Our target is RaiA, a ribosome-associated translation inhibitor from a Candidatus Woesearchaeota archaeon, possibly just one domain of it. The site is a surface of strands and loops that mixes nonpolar side chains with lysines.

Target sequence: MKTDEIKFVGMDLLNDVEKETINKLSTEYFDRIKRALNNLTEMIVITKIYGDTGKPDKRKKYDIHIKASSPNHIFTSTRAADWDIARTMHKACNECLAQIEHKLHTHDQRPKGLTRYPQRRRSHK

Starting antibody Fv: VH: EVKLVESGGGLVQPGGSLKLSCATSGFTFSDNYMYWVRQNSEKRLEWVAFIQYDGKYKFYADIVKGRFTISRDNAKNTLYLQMSRLKSEDTAMYYCTRNNSNSKTETVGRGTFVDWGQGTLVTVSA VL: DIQMTQTTSSLSASLGDRVTISCRASQDISGSLNWYQQKPDGTVKLLIFYADFLLSGVPSRFSGSGSGTDYSLTISNLEQEDIATYFCQQNNSYSVTFGGGTKLEIL

Folding the sequences together gives this model.
């Protein structure tokens, strides 16, 4: 596992099982995000917990953000929230992948070789 | 103890050049994004330049592009800023910053300035 | 660039007070918001990162909140050493930007 390339925020709010879940899923998704975002320089997993965990009938709600950076792009998934930490992590990572794939596939589709105009240059990659 | 010590500031005429240095110790320099940030006389903070761990990628604020060059020497744990064609608007205290923390339980990312030097003053005046 | 606005440039309070400093971004910054303290001698310290995470070693009387475009720094039980200027800063873009600062004075 390349822990130096995956950074974590909010882990001290998690118990050991939750930490292990986040670490495992982060490692599994890292390779996919790295392939999707060429020249990935940084992946940050930000975890927040909502709800009163001191009450017997209260469930924790997890909010997970993924911030994936290359030299020129930053992608931040912000919408994943759920009462199951593994499901929340899956949602966050898949949102991040979808953003990367949409941006890079759309911007990578430029007309082939026929024209080098104009330098206003919409580039798609 | 983390230390970032800037030097090389001074009084220079418009159009002149200066090279700033930031000597670092107390942390793994090559694990850090490094930045120059400046503060003008009105106390406004402005990011100036960014350099990646290995020096491969560099970015500059629009108002300094083409005039300033950031570089690093990881063997000497030193960050540099070469400033050319200086203008009165470049008058500021220049800070060296790093993004990473020494704490294993705290990880901050690109563009978070965990530790700052004391700064070096650059005055551009006729 | 993303513009960061701190509309209150100066704020006076008494020891023991609770103060709140506001920061607004020109667009959604997804919680990518840091708070810095600059003491009168010029030293700068990071207090809070990613909107509401307290850096280790920062007193627990400091807290952050907010989302989207609106963010706040709260200082509870104000102490003499809290005399400083407080800056917000976004890193949702590689081109990071700072607010104009809020100077806190103690009566």
């Amino acid at each position: 596992m390349k822990t130096d390339e995956i950074k974590f925020v909010g882990m001290d709010l998690l118990n050991d099982v939750e930490k292990e879940t986040i670490n495992k899923l982060s490692t599994e998704y890292f390779d996919r995000i790295k392939r999707a975002l060429n020249n990935l320089t940084e992946m940050i997993v930000i975890t927040k917990i909502y709800g009163d965990t001191g009450k017997p009938d209260k469930r924790k709600k997890y909010d997970i953000h993924i911030k994936a950076s290359s030299p020129n792009h930053i992608f931040t998934s912000t919408r994943a929230a759920d009462w199951d930490i593994a499901r929340t992590m899956h949602k966050a990572c898949n949102e991040c992948l979808a953003q990367i794939e949409h941006k890079l596939h759309t911007h990578d589709q430029r007309p082939k070789g026929l024209t080098r105009y104009p330098q206003r240059r919409r580039s798609h990659k | 103890e983390v230390k970032l010590v800037e030097s090389g500031g001074g009084l220079v005429q418009p159009g002149g050049s200066l090279k700033l240095s930031c000597a670092t110790s107390g942390f793994t320099f090559s694990d850090n994004y490094m930045y120059w940030v400046r503060q003008n006389s009105e106390k406004r903070l402005e990011w100036v330049a960014f350099i990646q761990y290995d020096g491969k990628y560099k970015f500059y604020a629009d108002i300094v592009k083409g005039r300033f060059t950031i570089s690093r020497d990881n063997a000497k744990n030193t960050l540099y800023l070469q400033m050319s064609r200086l203008k009165s608007e470049d008058t500021a205290m220049y800070y060296c910053t790093r993004n990473n923390s020494n704490s294993k339980t705290e990880t901050v990312g690109r563009g978070t300035f965990v530790d700052w030097g004391q700064g070096t003053l650059v005055t551009v005046s006729a | 660039d993303i513009q960061m606005t701190q509309t209150t440039s100066s704020l006076s309070a008494s020891l023991g007070d609770r103060v709140t400093i506001s920061c607004r971004a020109s667009q959604d910054i997804s919680g990518s918001l840091n708070w810095y303290q600059q003491k009168p001698d010029g030293t700068v310290k990071l207090l809070i990162f990613y909107a509401d995470f307290l850096l280790s070693g920062v007193p627990s009387r400091f807290s952050g909140s907010g989302s989207g475009t609106d963010y706040s720094l709260t200082i509870s039980n104000l102490e003499q050493e809290d005399i400083a200027t407080y800056f917000c800063q976004q890193n949702n873009s590689y081109s990071v930007t700072f607010g104009g600062g809020t100077k806190l004075e103690i009566l």

H: and L: mark the binder's heavy and light chains, each numbered sequentially; residues without a prefix are the target's. Every structure and binding outcome here is computed, not measured. Each design modifies the incumbent, our best so far.

## Design 1: CDR-L2

L:Tyr50→Ala with L:Asp52→Ser likely disfavors complex formation, and strongly. The tyrosine lies against Ile46 and His65, hydrogen-bonding to the latter, while the aspartate forms a salt bridge with Lys48. Without the ring and the charge, no reliable pose emerges, though we cannot apportion the blame.

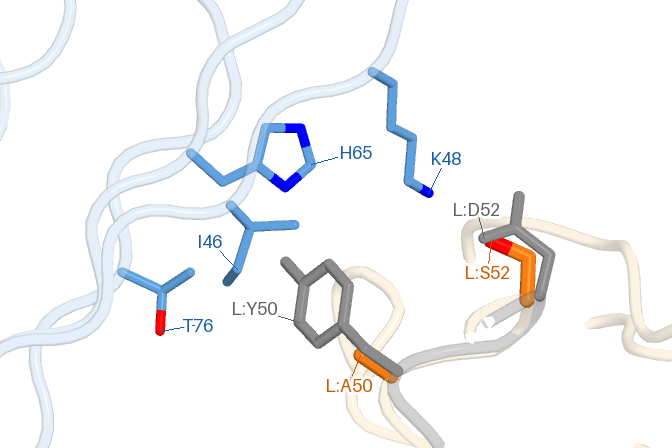
L:Tyr50→Ala and L:Asp52→Ser overlaid near Ile46, Lys48 and His65, with old side chains gray, new ones orange and target residues blue. Each close-up shows one of several predicted models, with close polar atoms joined by dashes; the text goes by what most predictions agree on, which may be fewer bonds.

## Design 2: Aspartate at L:53

With L:Phe53→Asp installed, we expect a far inferior binder. This CDR-L2 ring covers Val9, Gly10, Ile46 and Lys48; with aspartate, the pose becomes uncertain. A small, charged group probably suits this largely nonpolar patch poorly.

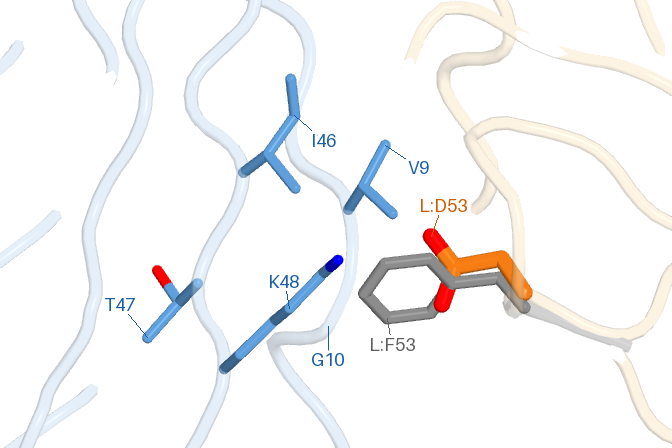
L:Phe53→Asp overlaid near Val9, Gly10, Ile46 and Lys48.

## Design 3: CDR-L2 and CDR-L3

Grafting L:Asp52→Lys and L:Asn92→Ser onto the incumbent greatly loosens its predicted grip. The asparagine only grazes Lys67, Ile74 and Thr76, whereas the aspartate pairs with Lys48. Charge repulsion is a plausible culprit, but we have two mutations and no trustworthy pose.

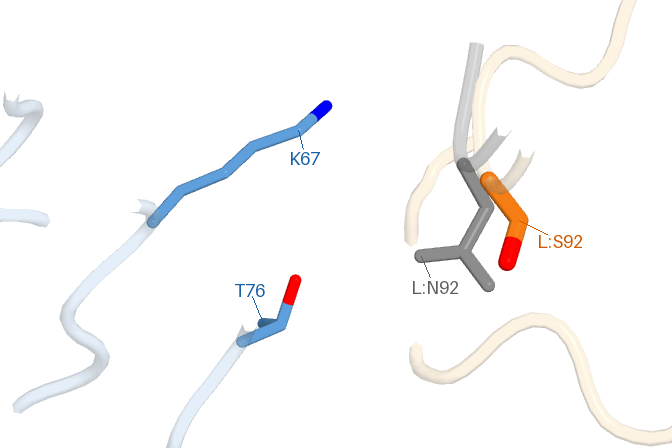
L:Asn92→Ser overlaid near Lys67 and Thr76.

## Design 4: CDR-H2 and CDR-H3

H:Lys56→Ser with H:Gly111→Thr likely disfavors the complex heavily. Neither original residue steadily touches the target, and the variant has no dependable pose, so contacts offer no explanation. Replacing a flexible glycine might distort CDR-H3.

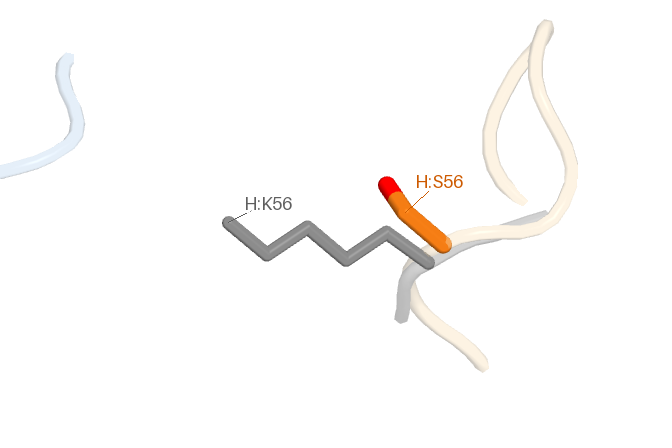
H:Lys56→Ser overlaid, with no target residue close enough to draw.

## Design 5: Tyrosine at H:59

With H:Phe59→Tyr, the binder is predicted to be inferior. The CDR-H2 phenylalanine rests on Pro71 and Asn72. Tyrosine stays on Pro71 and hydrogen-bonds to its backbone, but loses Asn72. An added hydrogen bond need not be a net gain.

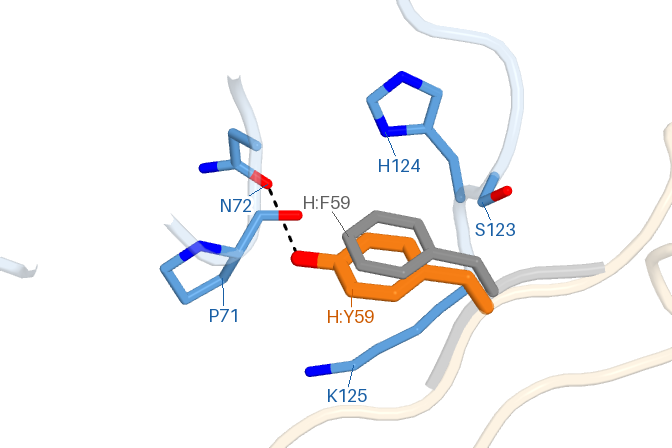
H:Phe59→Tyr beside Pro71 and Asn72, with the old binder laid onto the new pose.

## Design 6: CDR-H3 and CDR-L2

Adding H:Thr107→Asn and L:Phe53→Tyr leaves the modelled grip about the same. Both preserve the old packing, at Lys7 and on the Val9 patch respectively. The asparagine adds a hydrogen bond to the Phe8 backbone, and the tyrosine one to the Thr47 backbone. Perhaps these merely replace bonds to water. We keep the incumbent.

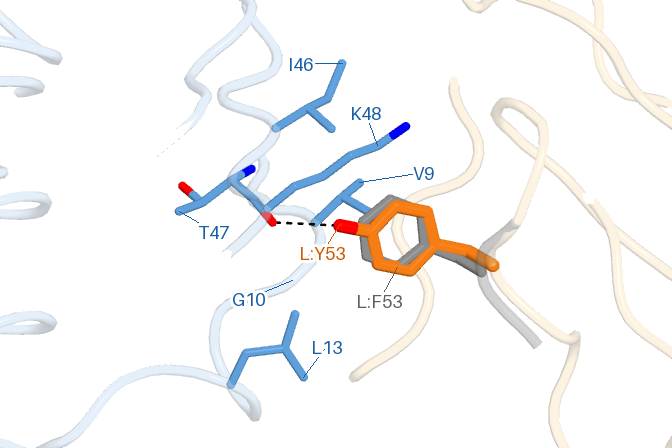
L:Phe53→Tyr among Val9, Gly10, Ile46, Thr47 and Lys48.

## Design 7: H:59 and L:50

H:Phe59→Ile with L:Tyr50→Arg likely works strongly against complex formation. We remove rings from both Pro71 and Ile46, and introduce positive charge near Lys48. Any of these could matter, and no credible pose remains to tell us which.

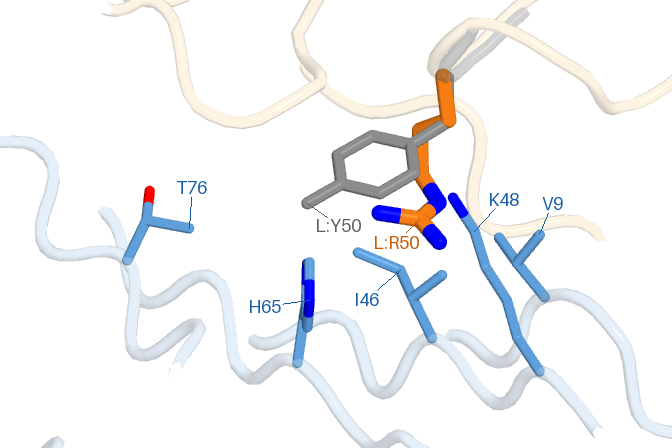
L:Tyr50→Arg overlaid near Ile46, Lys48 and His65.

## Design 8: Serine at L:53

With L:Phe53→Ser in place, the predicted binder is far weaker, its pose unresolved. Serine is neutral, so the trouble with aspartate probably goes beyond charge: neither covers Val9 and Ile46 as a ring can.

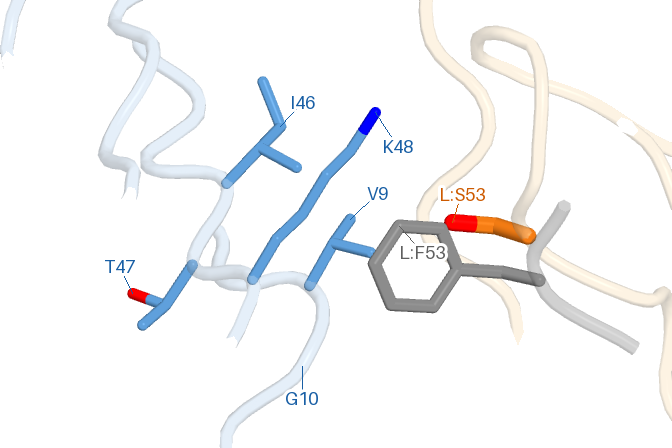
L:Phe53→Ser near Val9, Gly10, Ile46 and Lys48.

## Design 9: Threonine at L:53

Introducing L:Phe53→Thr sharply loosens the computed grip, again without a reliable pose. One extra methyl apparently cannot replace a ring spanning from Val9 to Lys48. Of our replacements here, only tyrosine is tolerated.

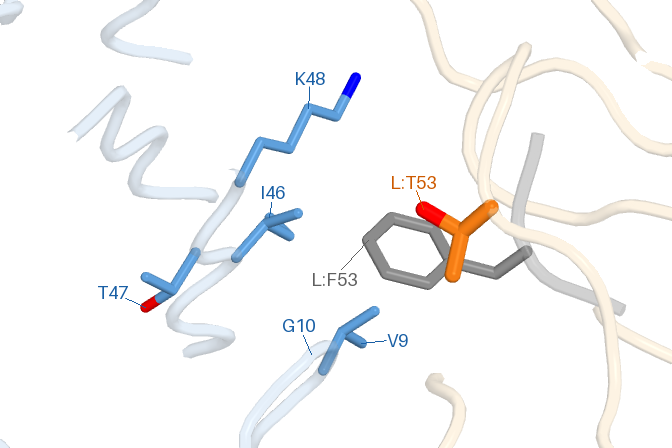
L:Phe53→Thr near Val9, Gly10, Ile46 and Lys48.

## Design 10: H:57 and L:50

H:Tyr57→Phe with L:Tyr50→Trp likely disfavors the complex by a wide margin. The CDR-H2 tyrosine sits on Pro71, and the light-chain one on Ile46 and His65. Both positions stay aromatic but lose their hydroxyls, and L:50 grows bulkier. With the pose uncertain, we cannot single out either mutation.

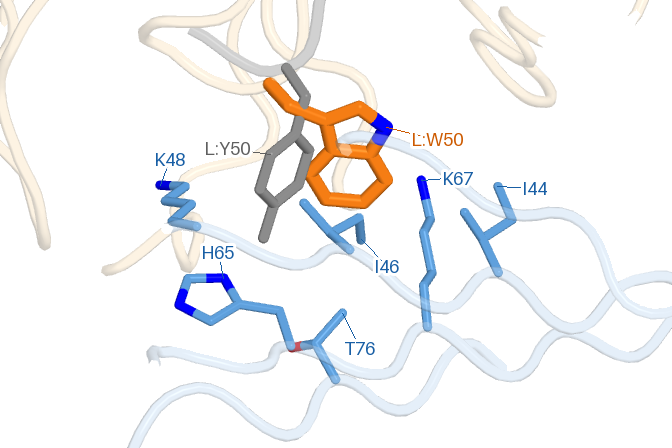
L:Tyr50→Trp near Ile46, Lys48, His65 and Lys67.

## Design 11: Alanine at H:53

With H:Tyr53→Ala, we expect an inferior binder. This CDR-H2 tyrosine just brushes Thr41, and alanine makes no lasting contact. So faint a touch hardly explains the loss; the ring may help support its loop.

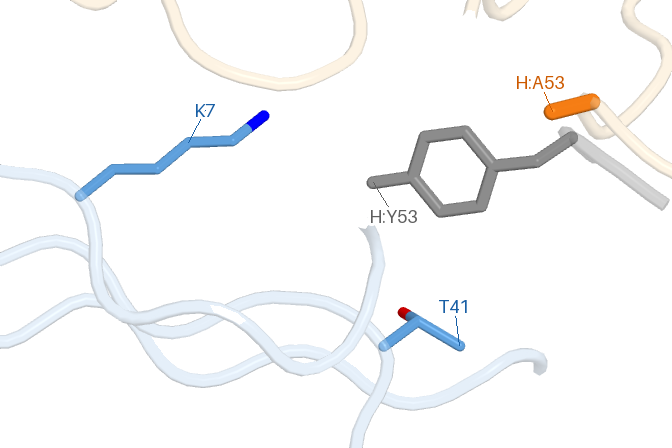
H:Tyr53→Ala near Lys7 and Thr41.

## Design 12: CDR-H2 and CDR-L3

Grafting H:Gln52→Trp and L:Tyr94→Asn onto the incumbent improves its predicted grip. The glutamine scarcely reaches Thr41, whereas tryptophan lies against both Thr41 and Pro71. The tyrosine skims Asn72 and Ile74, whereas asparagine hydrogen-bonds to the Pro71 backbone.

Together they seem to hold that loop more closely, outweighing two losses: the H:Arg110 backbone bond to Glu42 and the packing of L:Phe49 on Val9. We cannot divide the credit, and both mutations carry forward.

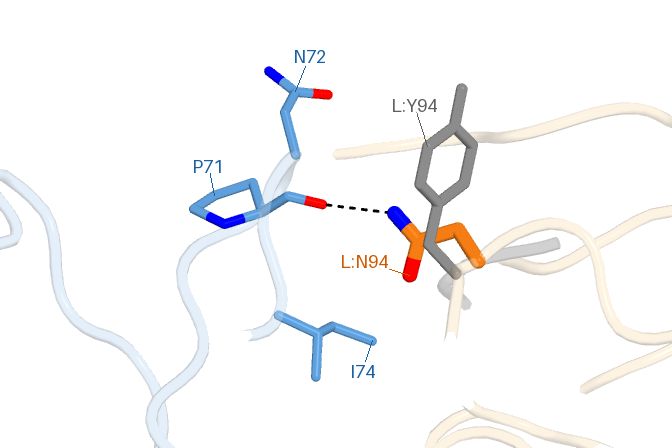
L:Tyr94→Asn beside Pro71, Asn72 and Ile74.

## Design 13: Tryptophan at L:50

L:Tyr50→Trp, now on its own, likely favors complex formation. In this incumbent, the tyrosine contacts Val9 and Ile46. Tryptophan spans Ile46 and Lys67, and its backbone hydrogen-bonds to Lys48. Elsewhere, H:Tyr53 meets Lys2, H:Arg110 meets Ile74, and the L:Ser30 backbone bonds to His65.

The broader ring may seat the whole interface better, and it carries forward. Design 10's outcome may therefore reflect H:Tyr57→Phe, or the earlier background.

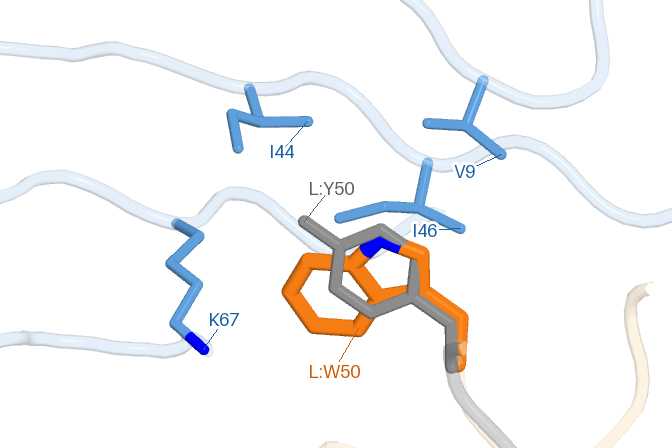
L:Tyr50→Trp among Val9, Ile44, Ile46 and Lys67.

## Design 14: CDR-L1 and CDR-L2

With L:Ser30→Thr and L:Asp52→Ser installed, the binder is predicted to be roughly equivalent. Threonine keeps Thr76, adds Thr78, and swaps the His65 bond for one to Lys67. At L:52, a hydrogen bond replaces the salt bridge to Lys48.

H:Arg110 lets go of Ile74, while L:Asn91 and L:Asn92 lose their bonds to Lys67 and Thr76. Gains and losses apparently cancel, so the incumbent stays, but the salt bridge looks dispensable in this setting.

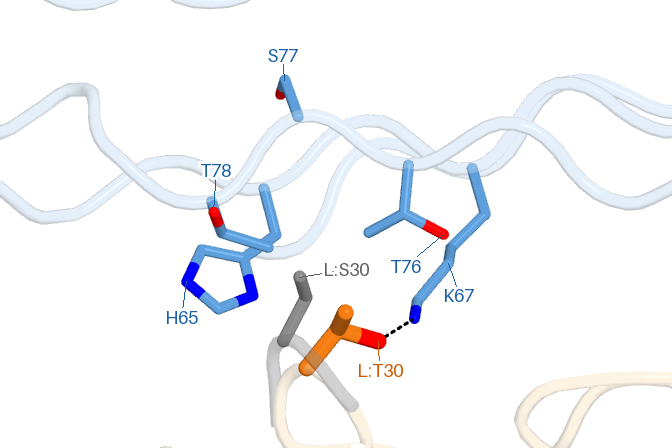
L:Ser30→Thr near His65, Lys67, Thr76 and Thr78.

## Design 15: Leucine at H:59

Putting H:Phe59→Leu into the incumbent loosens its modelled grip. Phenylalanine rests on Pro71, while leucine only grazes Pro71 and Asn72. L:Asn94 picks up Ile74 and the Asn72 backbone, but H:Tyr53 leaves Lys2. Since tyrosine also does worse, this spot seems to prefer a flat ring without a hydroxyl.

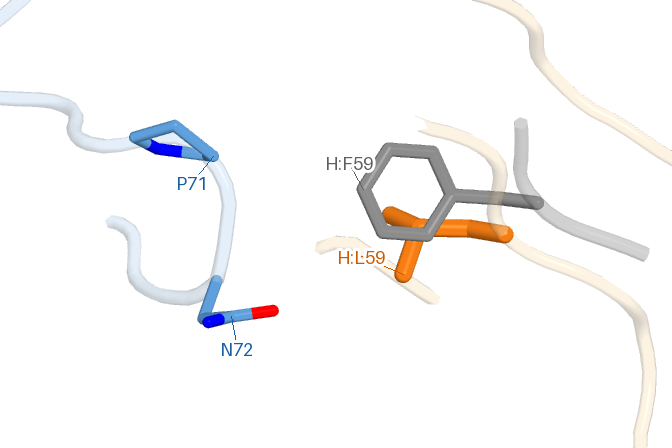
H:Phe59→Leu beside Pro71 and Asn72.

## Design 16: CDR-H3 and CDR-L3

H:Thr105→Tyr with L:Asn92→Tyr likely disfavors complex formation severely. H:105 goes from no stable contact to packing against Phe8 and Met11, and H:Lys104, L:Ser30 and L:Trp50 also gain contacts. However, L:92 exchanges its Thr76 hydrogen bond for glancing touches, and H:Arg110 loses Ile74. Those losses may contribute, but do not clearly explain so large a drop.

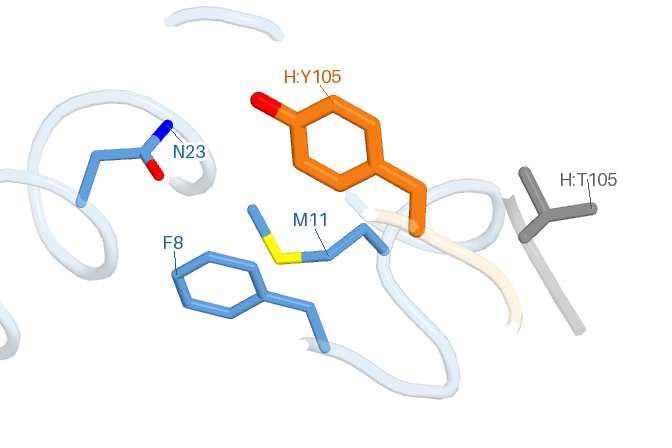
H:Thr105→Tyr near Phe8, Met11 and Asn23, with the old binder laid onto the new pose.

## What this target wants

Our best is design 13, carrying H:Gln52→Trp, L:Tyr94→Asn and L:Tyr50→Trp. It has a confidently modelled interface and is predicted to bind far better than the start.

Final sequence: VH: EVKLVESGGGLVQPGGSLKLSCATSGFTFSDNYMYWVRQNSEKRLEWVAFIWYDGKYKFYADIVKGRFTISRDNAKNTLYLQMSRLKSEDTAMYYCTRNNSNSKTETVGRGTFVDWGQGTLVTVSA VL: DIQMTQTTSSLSASLGDRVTISCRASQDISGSLNWYQQKPDGTVKLLIFWADFLLSGVPSRFSGSGSGTDYSLTISNLEQEDIATYFCQQNNSNSVTFGGGTKLEIL

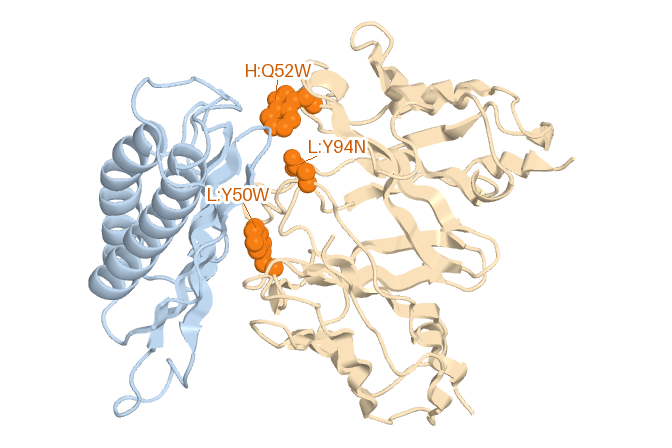
The final complex, with the target pale blue, the binder pale orange and the mutated side chains as orange spheres.

The predictions favor aromatic cover in two places. On the strands, they favor tryptophan at L:50 across Ile46 and Lys67, and phenylalanine, or possibly tyrosine, at L:53 over Val9 and Ile46. Around Pro71, they favor H:Tyr57 and H:Phe59, joined by the pairing of H:Trp52 with a backbone-binding L:Asn94.

Polar partners complete the modelled interface: L:Ser32 and L:Asn91 for Lys67, L:Asn92 for Thr76, H:Arg110 for the Ser70 backbone, H:Asp31 for Lys2, and an acid or perhaps serine at L:52 for Lys48.

The predictions argue against small polar residues at L:53, replacing H:Phe59 or trimming H:Tyr53, and more tentatively against positive charge near Lys48. Extra contacts alone do not guarantee stronger predicted binding.